Biochemist: The target is an AMP-binding enzyme from Actinomycetes, or possibly one domain of it: MIVGRIKDVINRAGEKVSAEEVERQLRTHPAVQDAAVIGVADTVLGERTYAFVVLDQADIRPSAMKEFLRGRGLATYKIPDRLIPVPQLPRTPMGKVDKKALRKLAPAVE

The starting binder is a nanobody, numbered sequentially: QVQLQESGGGLVQPGGSLRLSCAASGLTLDDYVIGWFRQAPGKEREFVAMIYWVIDITDYADSVKGRFTISRDNGKNTVYLQMDSLKPEDTAVYYCAARRISDDSLGPRGGFSSWGQGTQVTVSS

In silico complex, binder last:
């Protein structure tokens, strides 16, 4: 079985980060309704890891979410560099998360 | 800071429609979320709708879903709130607001720091 798409591997300073692994771990948090993880081009690291999360009305700081991931045993280099709450994830007509649309938000965060 | 100018308020009968405009001046809006809030007399200001400028992500308060539509015109740096099927309960001063997109935010509806002066909407029965 193919688990996620092969091109959803983020190369962060030579470390391979599976977007799907991080998304799955985020979805285990009780406040997270949905999550999408992307790699964003970075002049220093090659790519940075950005996570977009849909929260169910809970106020949760990005730092608390990162601590949650550490508590799940996620390796430090897999913890997202940016964690951004959104009210919903954009979707393609086929119903998949539109990661190209999400990449348009990345410069605004920086 | 972004400067915001609302227009389009007025008096309308129940069941009627209005379109509010929010002109944003100064900087490019790519970094911003633009929203509408309203405040009726004696009540706290409440969230109505918002739109992310750079992509078409929107959010609406439950009380206006299906009746109000937020949209933008990139060329005019303007956000619109189309208000259909208006009810007396929609009577309020409507404020346009803006915030930057940030990973500091705890939730998507909070953190608006730039505000317009408001425009009155009155729905008289």
């Amino acid at each position: 079985m193919i688990v996620g798409r092969i091109k959803d591997v983020i190369n962060r300073a030579g470390e391979k980060v599976s977007a799907e692994e991080v998304e799955r771990q985020l979805r285990t948090h009780p406040a997270v309704q949905d999550a999408a993880v992307i790699g964003v081009a970075d002049t220093v690291l090659g790519e940075r890891t950005y996570a977009f999360v849909v929260l169910d009305q809970a106020d949760i700081r990005p730092s608390a979410m990162k601590e949650f991931l550490r508590g799940r045993g996620l390796a430090t280099y897999k913890i997202p560099d940016r964690l951004i709450p959104v009210p919903q994830l954009p979707r393609t007509p086929m119903g998949k998360v539109d990661k190209k649309a999400l990449r348009k938000l990345a410069p605004a965060v920086e | 800071q972004v400067q915001l100018q609302e227009s389009g308020g007025g008096l309308v009968q129940p069941g009627g429609s209005l379109r509010l405009s929010c002109a944003a001046s100064g900087l490019t809006l790519d970094d911003y979320v633009i929203g509408w809030f309203r405040q009726a007399p004696g009540k706290e200001r409440e969230f109505v709708a918002m739109i992310y400028w750079v992509i078409d992500i929107t959010d609406y308060a439950d009380s206006v879903k299906g009746r109000f539509t937020i949209s933008r015109d990139n060329g005019k740096n303007t956000v619109y709130l189309q208000m259909d099927s208006l009810k007396p309960e929609d009577t309020a001063v409507y404020y346009c607001a803006a915030r930057r997109i940030s990973d500091d935010s705890l939730g998507p509806r909070g953190g608006f720091s730039s505000w317009g002066q408001g425009t009155q909407v009155t729905v008289s029965s």

Where do they meet?

Structural biologist: The binder's CDR2 covers the target's Pro87–Pro90 loop and helical Lys104 and Leu105. CDR3 reaches the target's Asp59–Arg61 loop, Arg82, Pro87 and Ala108. Every structure and outcome here is a computed prediction, with no measurement behind it.

Biochemist: What does Val54Glu+Ser105Tyr do?

Structural biologist: The binder's Val54, in CDR2, rests on target Lys104, while its Ser105, in CDR3, grazes target Pro62 and Pro85. Predicted binding is reduced. No reliable pose emerges, and neither edit can be singled out.

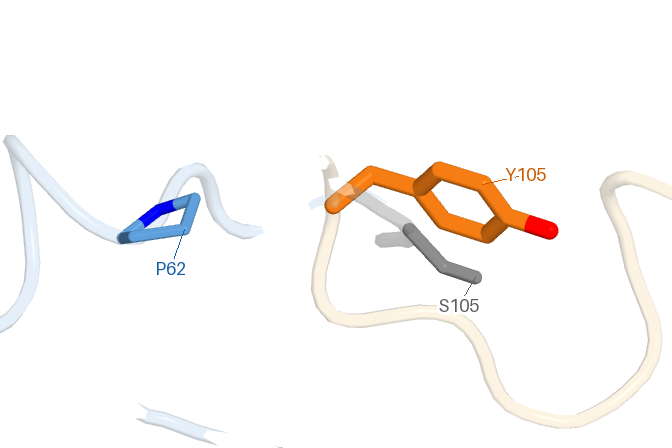
Ser105Tyr beside target Pro62, with the old side chain gray, the new one orange and target residues blue. In every panel, a dashed line is a polar contact in that particular model; the text follows the consensus of the predictions, so the two can differ.

Biochemist: And Ile57Leu?

Structural biologist: This CDR2 isoleucine lies against target Pro87, Gln88 and Pro90. Predicted binding is greatly improved, so this design becomes the incumbent. Leucine keeps the same partners; branching farther from the backbone may let it fit the proline-rich loop more comfortably.

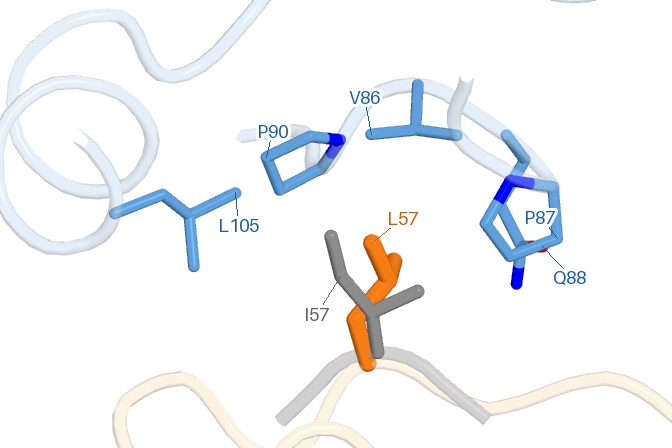
Ile57Leu with target Pro87, Gln88 and Pro90.

Biochemist: What about Leu57Phe+Ser105Thr?

Structural biologist: Binder Leu57 sits on that loop, and binder Ser105 skims target Pro62 and Pro85. The pair sharply reduces predicted binding. The pose becomes uncertain, and either edit could be responsible.

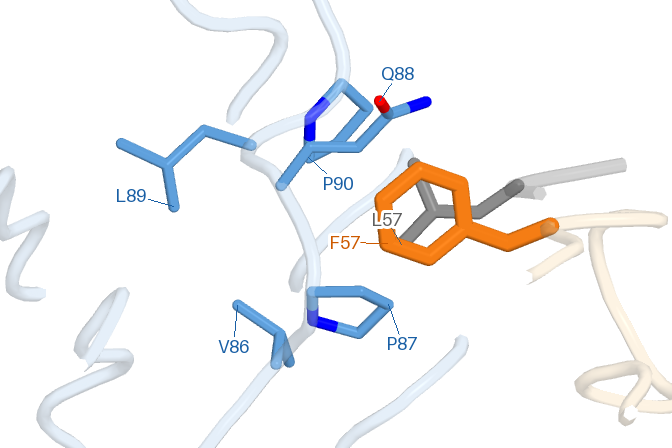
Leu57Phe with target residues Val86 through Pro90.

Biochemist: How does Tyr52Ala+Arg100Val fare?

Structural biologist: In the incumbent, CDR2's Tyr52 contacts target Pro87 and Leu105, and CDR3's Arg100 brushes target Ala108. Predicted binding is greatly reduced. The binder sits differently, with neither new residue holding a steady contact. Losing the ring may remove a support, though the arginine goes too.

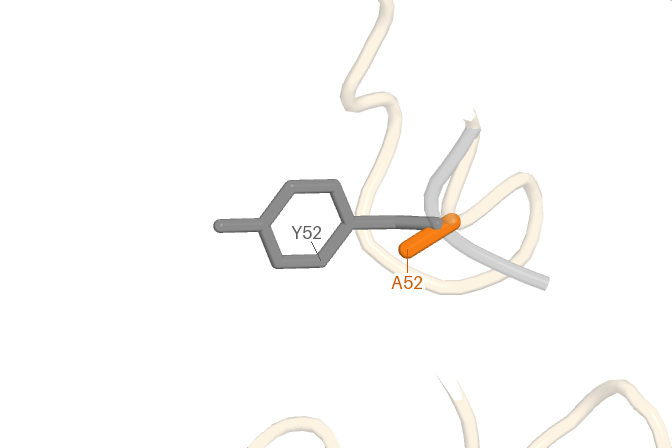
Tyr52Ala, with the old binder laid onto the new pose and no target residue close enough to draw.

Biochemist: Leu57Phe alone?

Structural biologist: It replaces the leucine touching target Pro87, Gln88 and Pro90. Predicted binding is again much reduced, with no trustworthy pose. Phenylalanine alone therefore does harm, perhaps because its rigid ring is too bulky here.

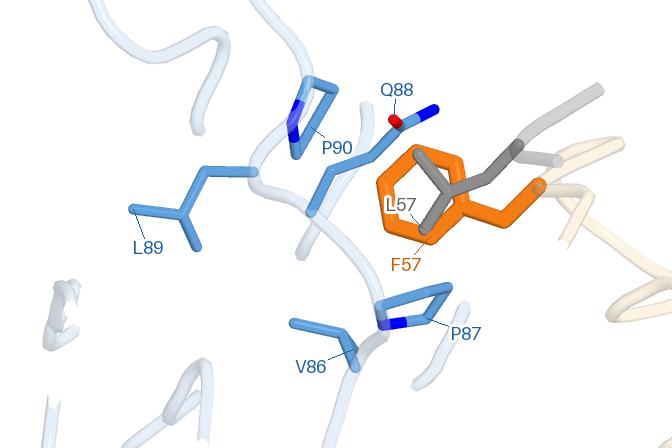
Leu57Phe alone, with target Val86 through Pro90.

Biochemist: Then Leu57Gly?

Structural biologist: This removes the side chain lying on the same target loop, and predicted binding is severely reduced. The model cannot settle on a placement. Glycine presumably leaves the prolines uncovered and loosens CDR2.

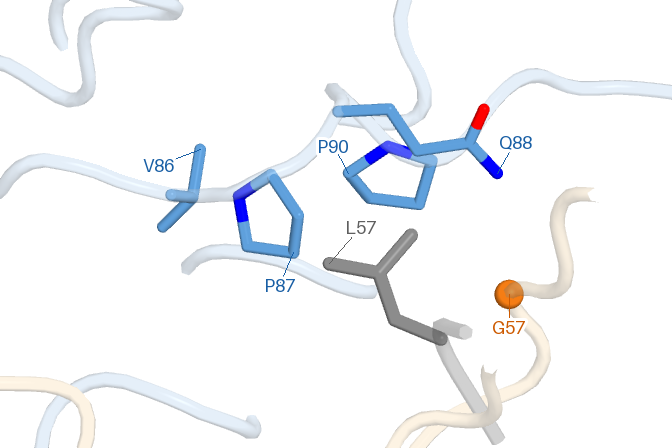
Leu57Gly with target Val86, Pro87, Gln88 and Pro90.

Biochemist: And Leu57Arg?

Structural biologist: That gives up leucine's nonpolar contact with the loop. The result is a large reduction in predicted binding, again without a dependable pose. A long, charged side chain probably suits the prolines poorly. Together, these variants suggest a need for a medium-sized aliphatic residue of a particular shape.

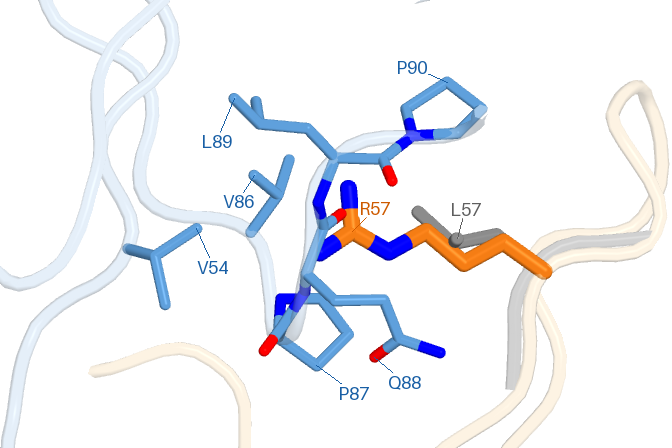
Leu57Arg laid onto the earlier design's pose, with target Val86 through Pro90.

Biochemist: What happens with Ile55Val+Ser105Tyr?

Structural biologist: CDR2's Ile55 leans on the target helix at Ala101, Lys104 and Leu105; binder Ser105 lightly meets target Pro62 and Pro85. Predicted binding is reduced. Valine keeps the helix partners, and tyrosine only grazes target Asp59 and Pro62. Binder Ile101 gains target Leu105, but it and binder Asp31 lose target Ala108, and binder Asp103 loses target Val109. That weaker hold on the helix may matter, whichever edit causes it.

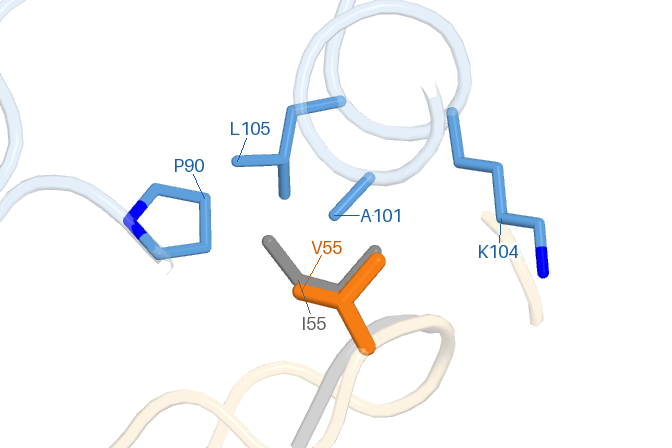
Ile55Val with target Pro90, Ala101, Lys104 and Leu105.

Biochemist: What about the binder's Asp59Thr?

Structural biologist: This CDR2 aspartate rests against target Pro87. With threonine, predicted binding is strongly reduced and no convincing pose remains. The contact doesn't explain why; aspartate may help shape the binder itself.

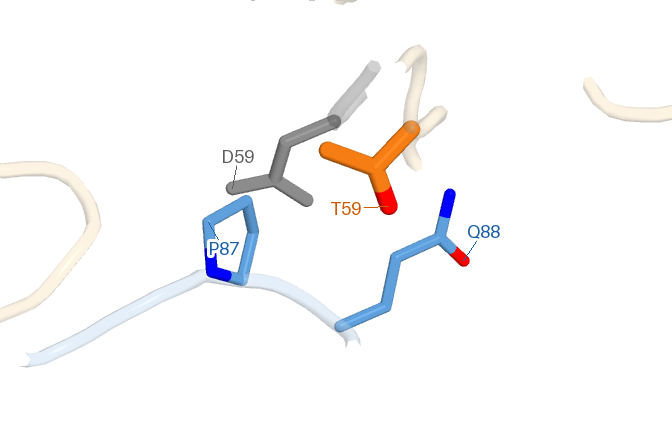
Binder Asp59Thr with target Pro87 and Gln88.

Biochemist: And Ile55Leu?

Structural biologist: The isoleucine meets target Ala101, Lys104 and Leu105. Predicted binding is greatly reduced. Leucine keeps those partners, but binder Pro108 leaves target Val86 and Pro87. Binder Tyr52 gains target Val86, and binder Gly107 makes a backbone hydrogen bond to target Asp59, evidently without compensating. The altered branching may shift how both loops sit.

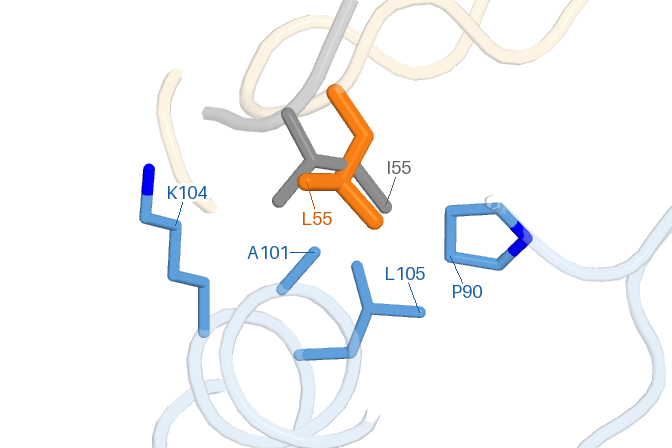
Ile55Leu with target Pro90, Ala101, Lys104 and Leu105.

Biochemist: How about Tyr52Phe+Asp56Gly?

Structural biologist: Binder Tyr52 touches target Pro87 and Leu105, while Asp56, also in CDR2, has no lasting contact. Predicted binding is improved, and both edits enter the incumbent. Phenylalanine keeps those partners and adds target Val86; glycine stays clear. Binder Ile101 gains target Leu105, and binder Ser105 gains target Arg61, as binder Leu106 loosens from target Asp59 and Arg61. Dropping the hydroxyl may suit this nonpolar patch, or glycine may ease the turn; their effects can't be separated.

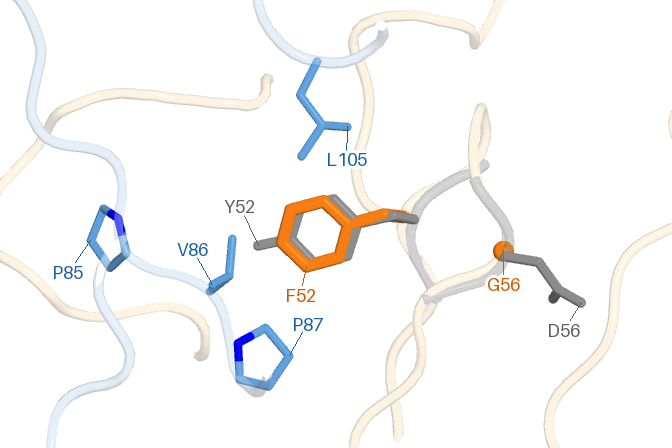
Tyr52Phe+Asp56Gly with target Pro85, Val86, Pro87 and Leu105.

Biochemist: What does Leu106Lys do?

Structural biologist: This CDR3 leucine now only skims target Asp59. Lysine reduces predicted binding. It grazes target Arg61, and although binder Asp104 gains target Pro85, binder Asp103 loses its salt bridge to target Arg82. Binder Ser105 and Pro108 lose contacts too. A positive charge near arginine may displace CDR3.

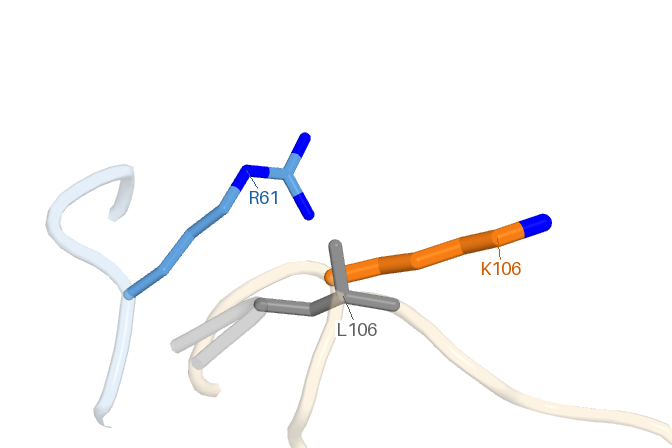
Leu106Lys near target Arg61, with the old binder laid onto the new pose.

Biochemist: And Ile101Val?

Structural biologist: CDR3's Ile101 lies on target Leu105 and Ala108. Predicted binding is essentially unchanged, so the incumbent stays. Valine reaches the same residues, suggesting the extra carbon is dispensable. Binder Arg100 gains a hydrogen bond to target Ala108's backbone, while binder Ser105 leaves target Arg61.

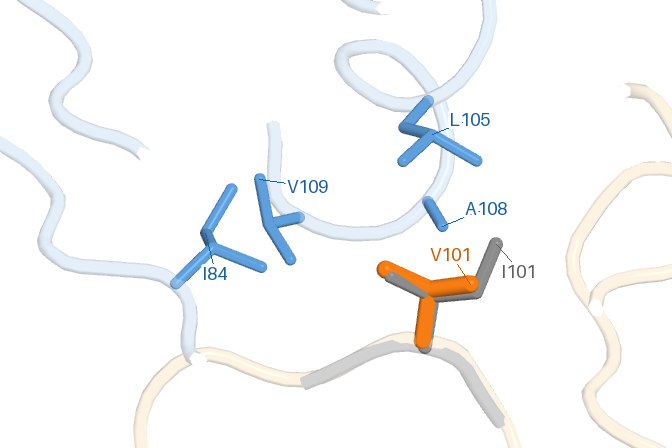
Ile101Val with target Ile84, Leu105, Ala108 and Val109.

Biochemist: Asp103Phe?

Structural biologist: This CDR3 aspartate forms the salt bridge with target Arg82. Predicted binding is heavily reduced. The ring contacts target Tyr50, Arg82 and Ile84 but cannot pair charges, and binder Asp31 and Ile101 lose target Ala108. The added packing seems a poor substitute for the ion pair.

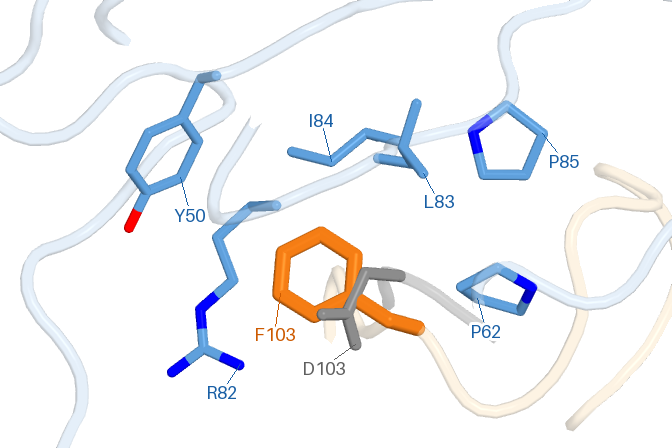
Asp103Phe with target Tyr50, Arg82 and Ile84.

Biochemist: What about Ser102Lys?

Structural biologist: The serine, in CDR3, brushes target Ile84, Pro85 and Val109. Here predicted binding is reduced. Lysine only grazes Ile84 and Pro85, and binder Asp103 gains target Leu83. The contacts explain little, though a charge may be unwelcome beside these nonpolar residues.

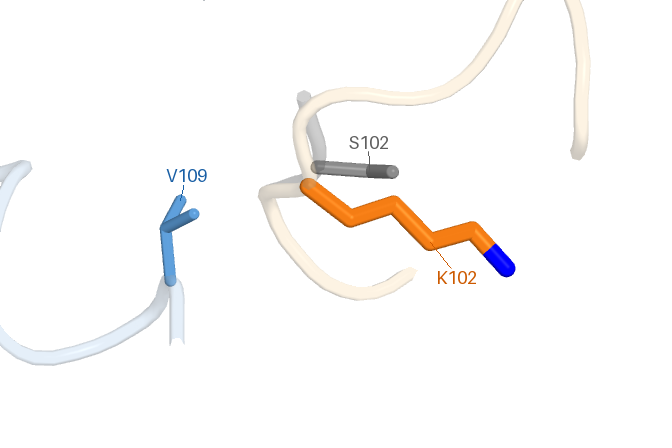
Ser102Lys with target Val109.

Biochemist: And Gly110Leu?

Structural biologist: This CDR3 glycine has no stable contact with the target. Predicted binding is improved, and the edit is kept. Leucine touches target Asp59, binder Leu57 gains target Val86, and binder Leu106 gains target Leu55 and Ile60, while binder Ser105 leaves target Arg61. Replacing a flexible glycine may steady CDR3 and seat Leu106 against nonpolar residues.

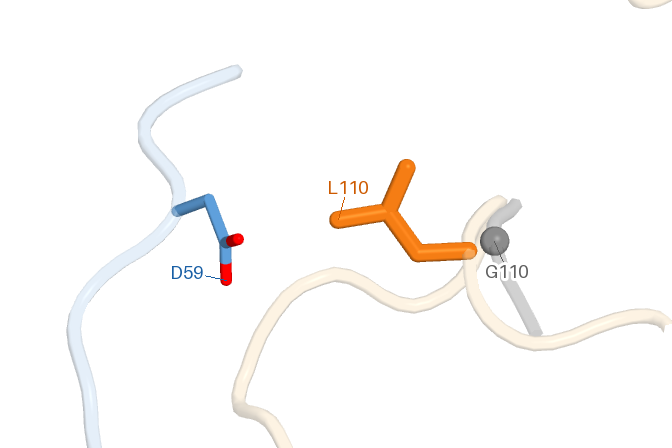
Gly110Leu with target Asp59.

Biochemist: Which design is best overall?

Structural biologist: The one with Tyr52Phe+Asp56Gly+Ile57Leu+Gly110Leu. Its predicted binding is greatly improved over the start, and its interface is modelled with confidence. Its sequence is: QVQLQESGGGLVQPGGSLRLSCAASGLTLDDYVIGWFRQAPGKEREFVAMIFWVIGLTDYADSVKGRFTISRDNGKNTVYLQMDSLKPEDTAVYYCAARRISDDSLGPRLGFSSWGQGTQVTVSS

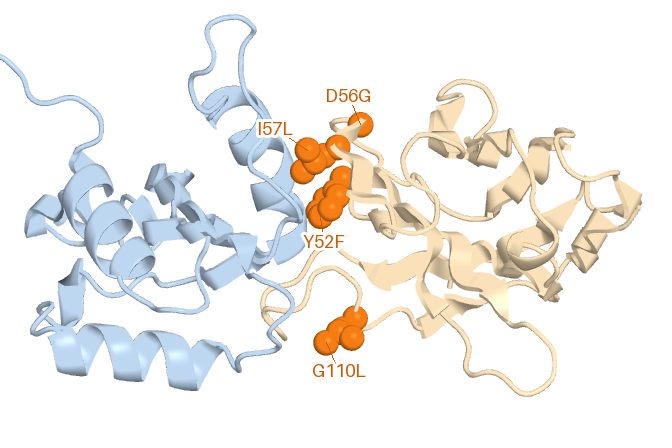
The whole final complex, with the target pale blue, the binder pale orange and side chains differing from the start as orange spheres.

Biochemist: So what does this target want from a binder?

Structural biologist: The predictions favor closely fitted nonpolar side chains around the target's Val86–Pro90 stretch and neighboring helix. On the binder, that means leucine at 57, isoleucine at 55 and an aromatic at 52, best as phenylalanine alongside Gly56. Binder Asp59 and Pro108 also meet target Pro87, and binder Thr58 makes a backbone hydrogen bond to target Gln88.

In CDR3, they favor Asp103 paired with target Arg82, isoleucine or valine at 101, leucine at 110, and Leu106, which now nestles among target Val53, Leu55, Ile60, Met65 and Leu83.

They argue against phenylalanine, glycine or arginine at binder position 57, threonine at 59, lysine at 102 or 106, and phenylalanine at 103. Shape appears to matter as much as hydrophobicity: swapping isoleucine for leucine greatly improves predicted binding at 57 and greatly reduces it at 55.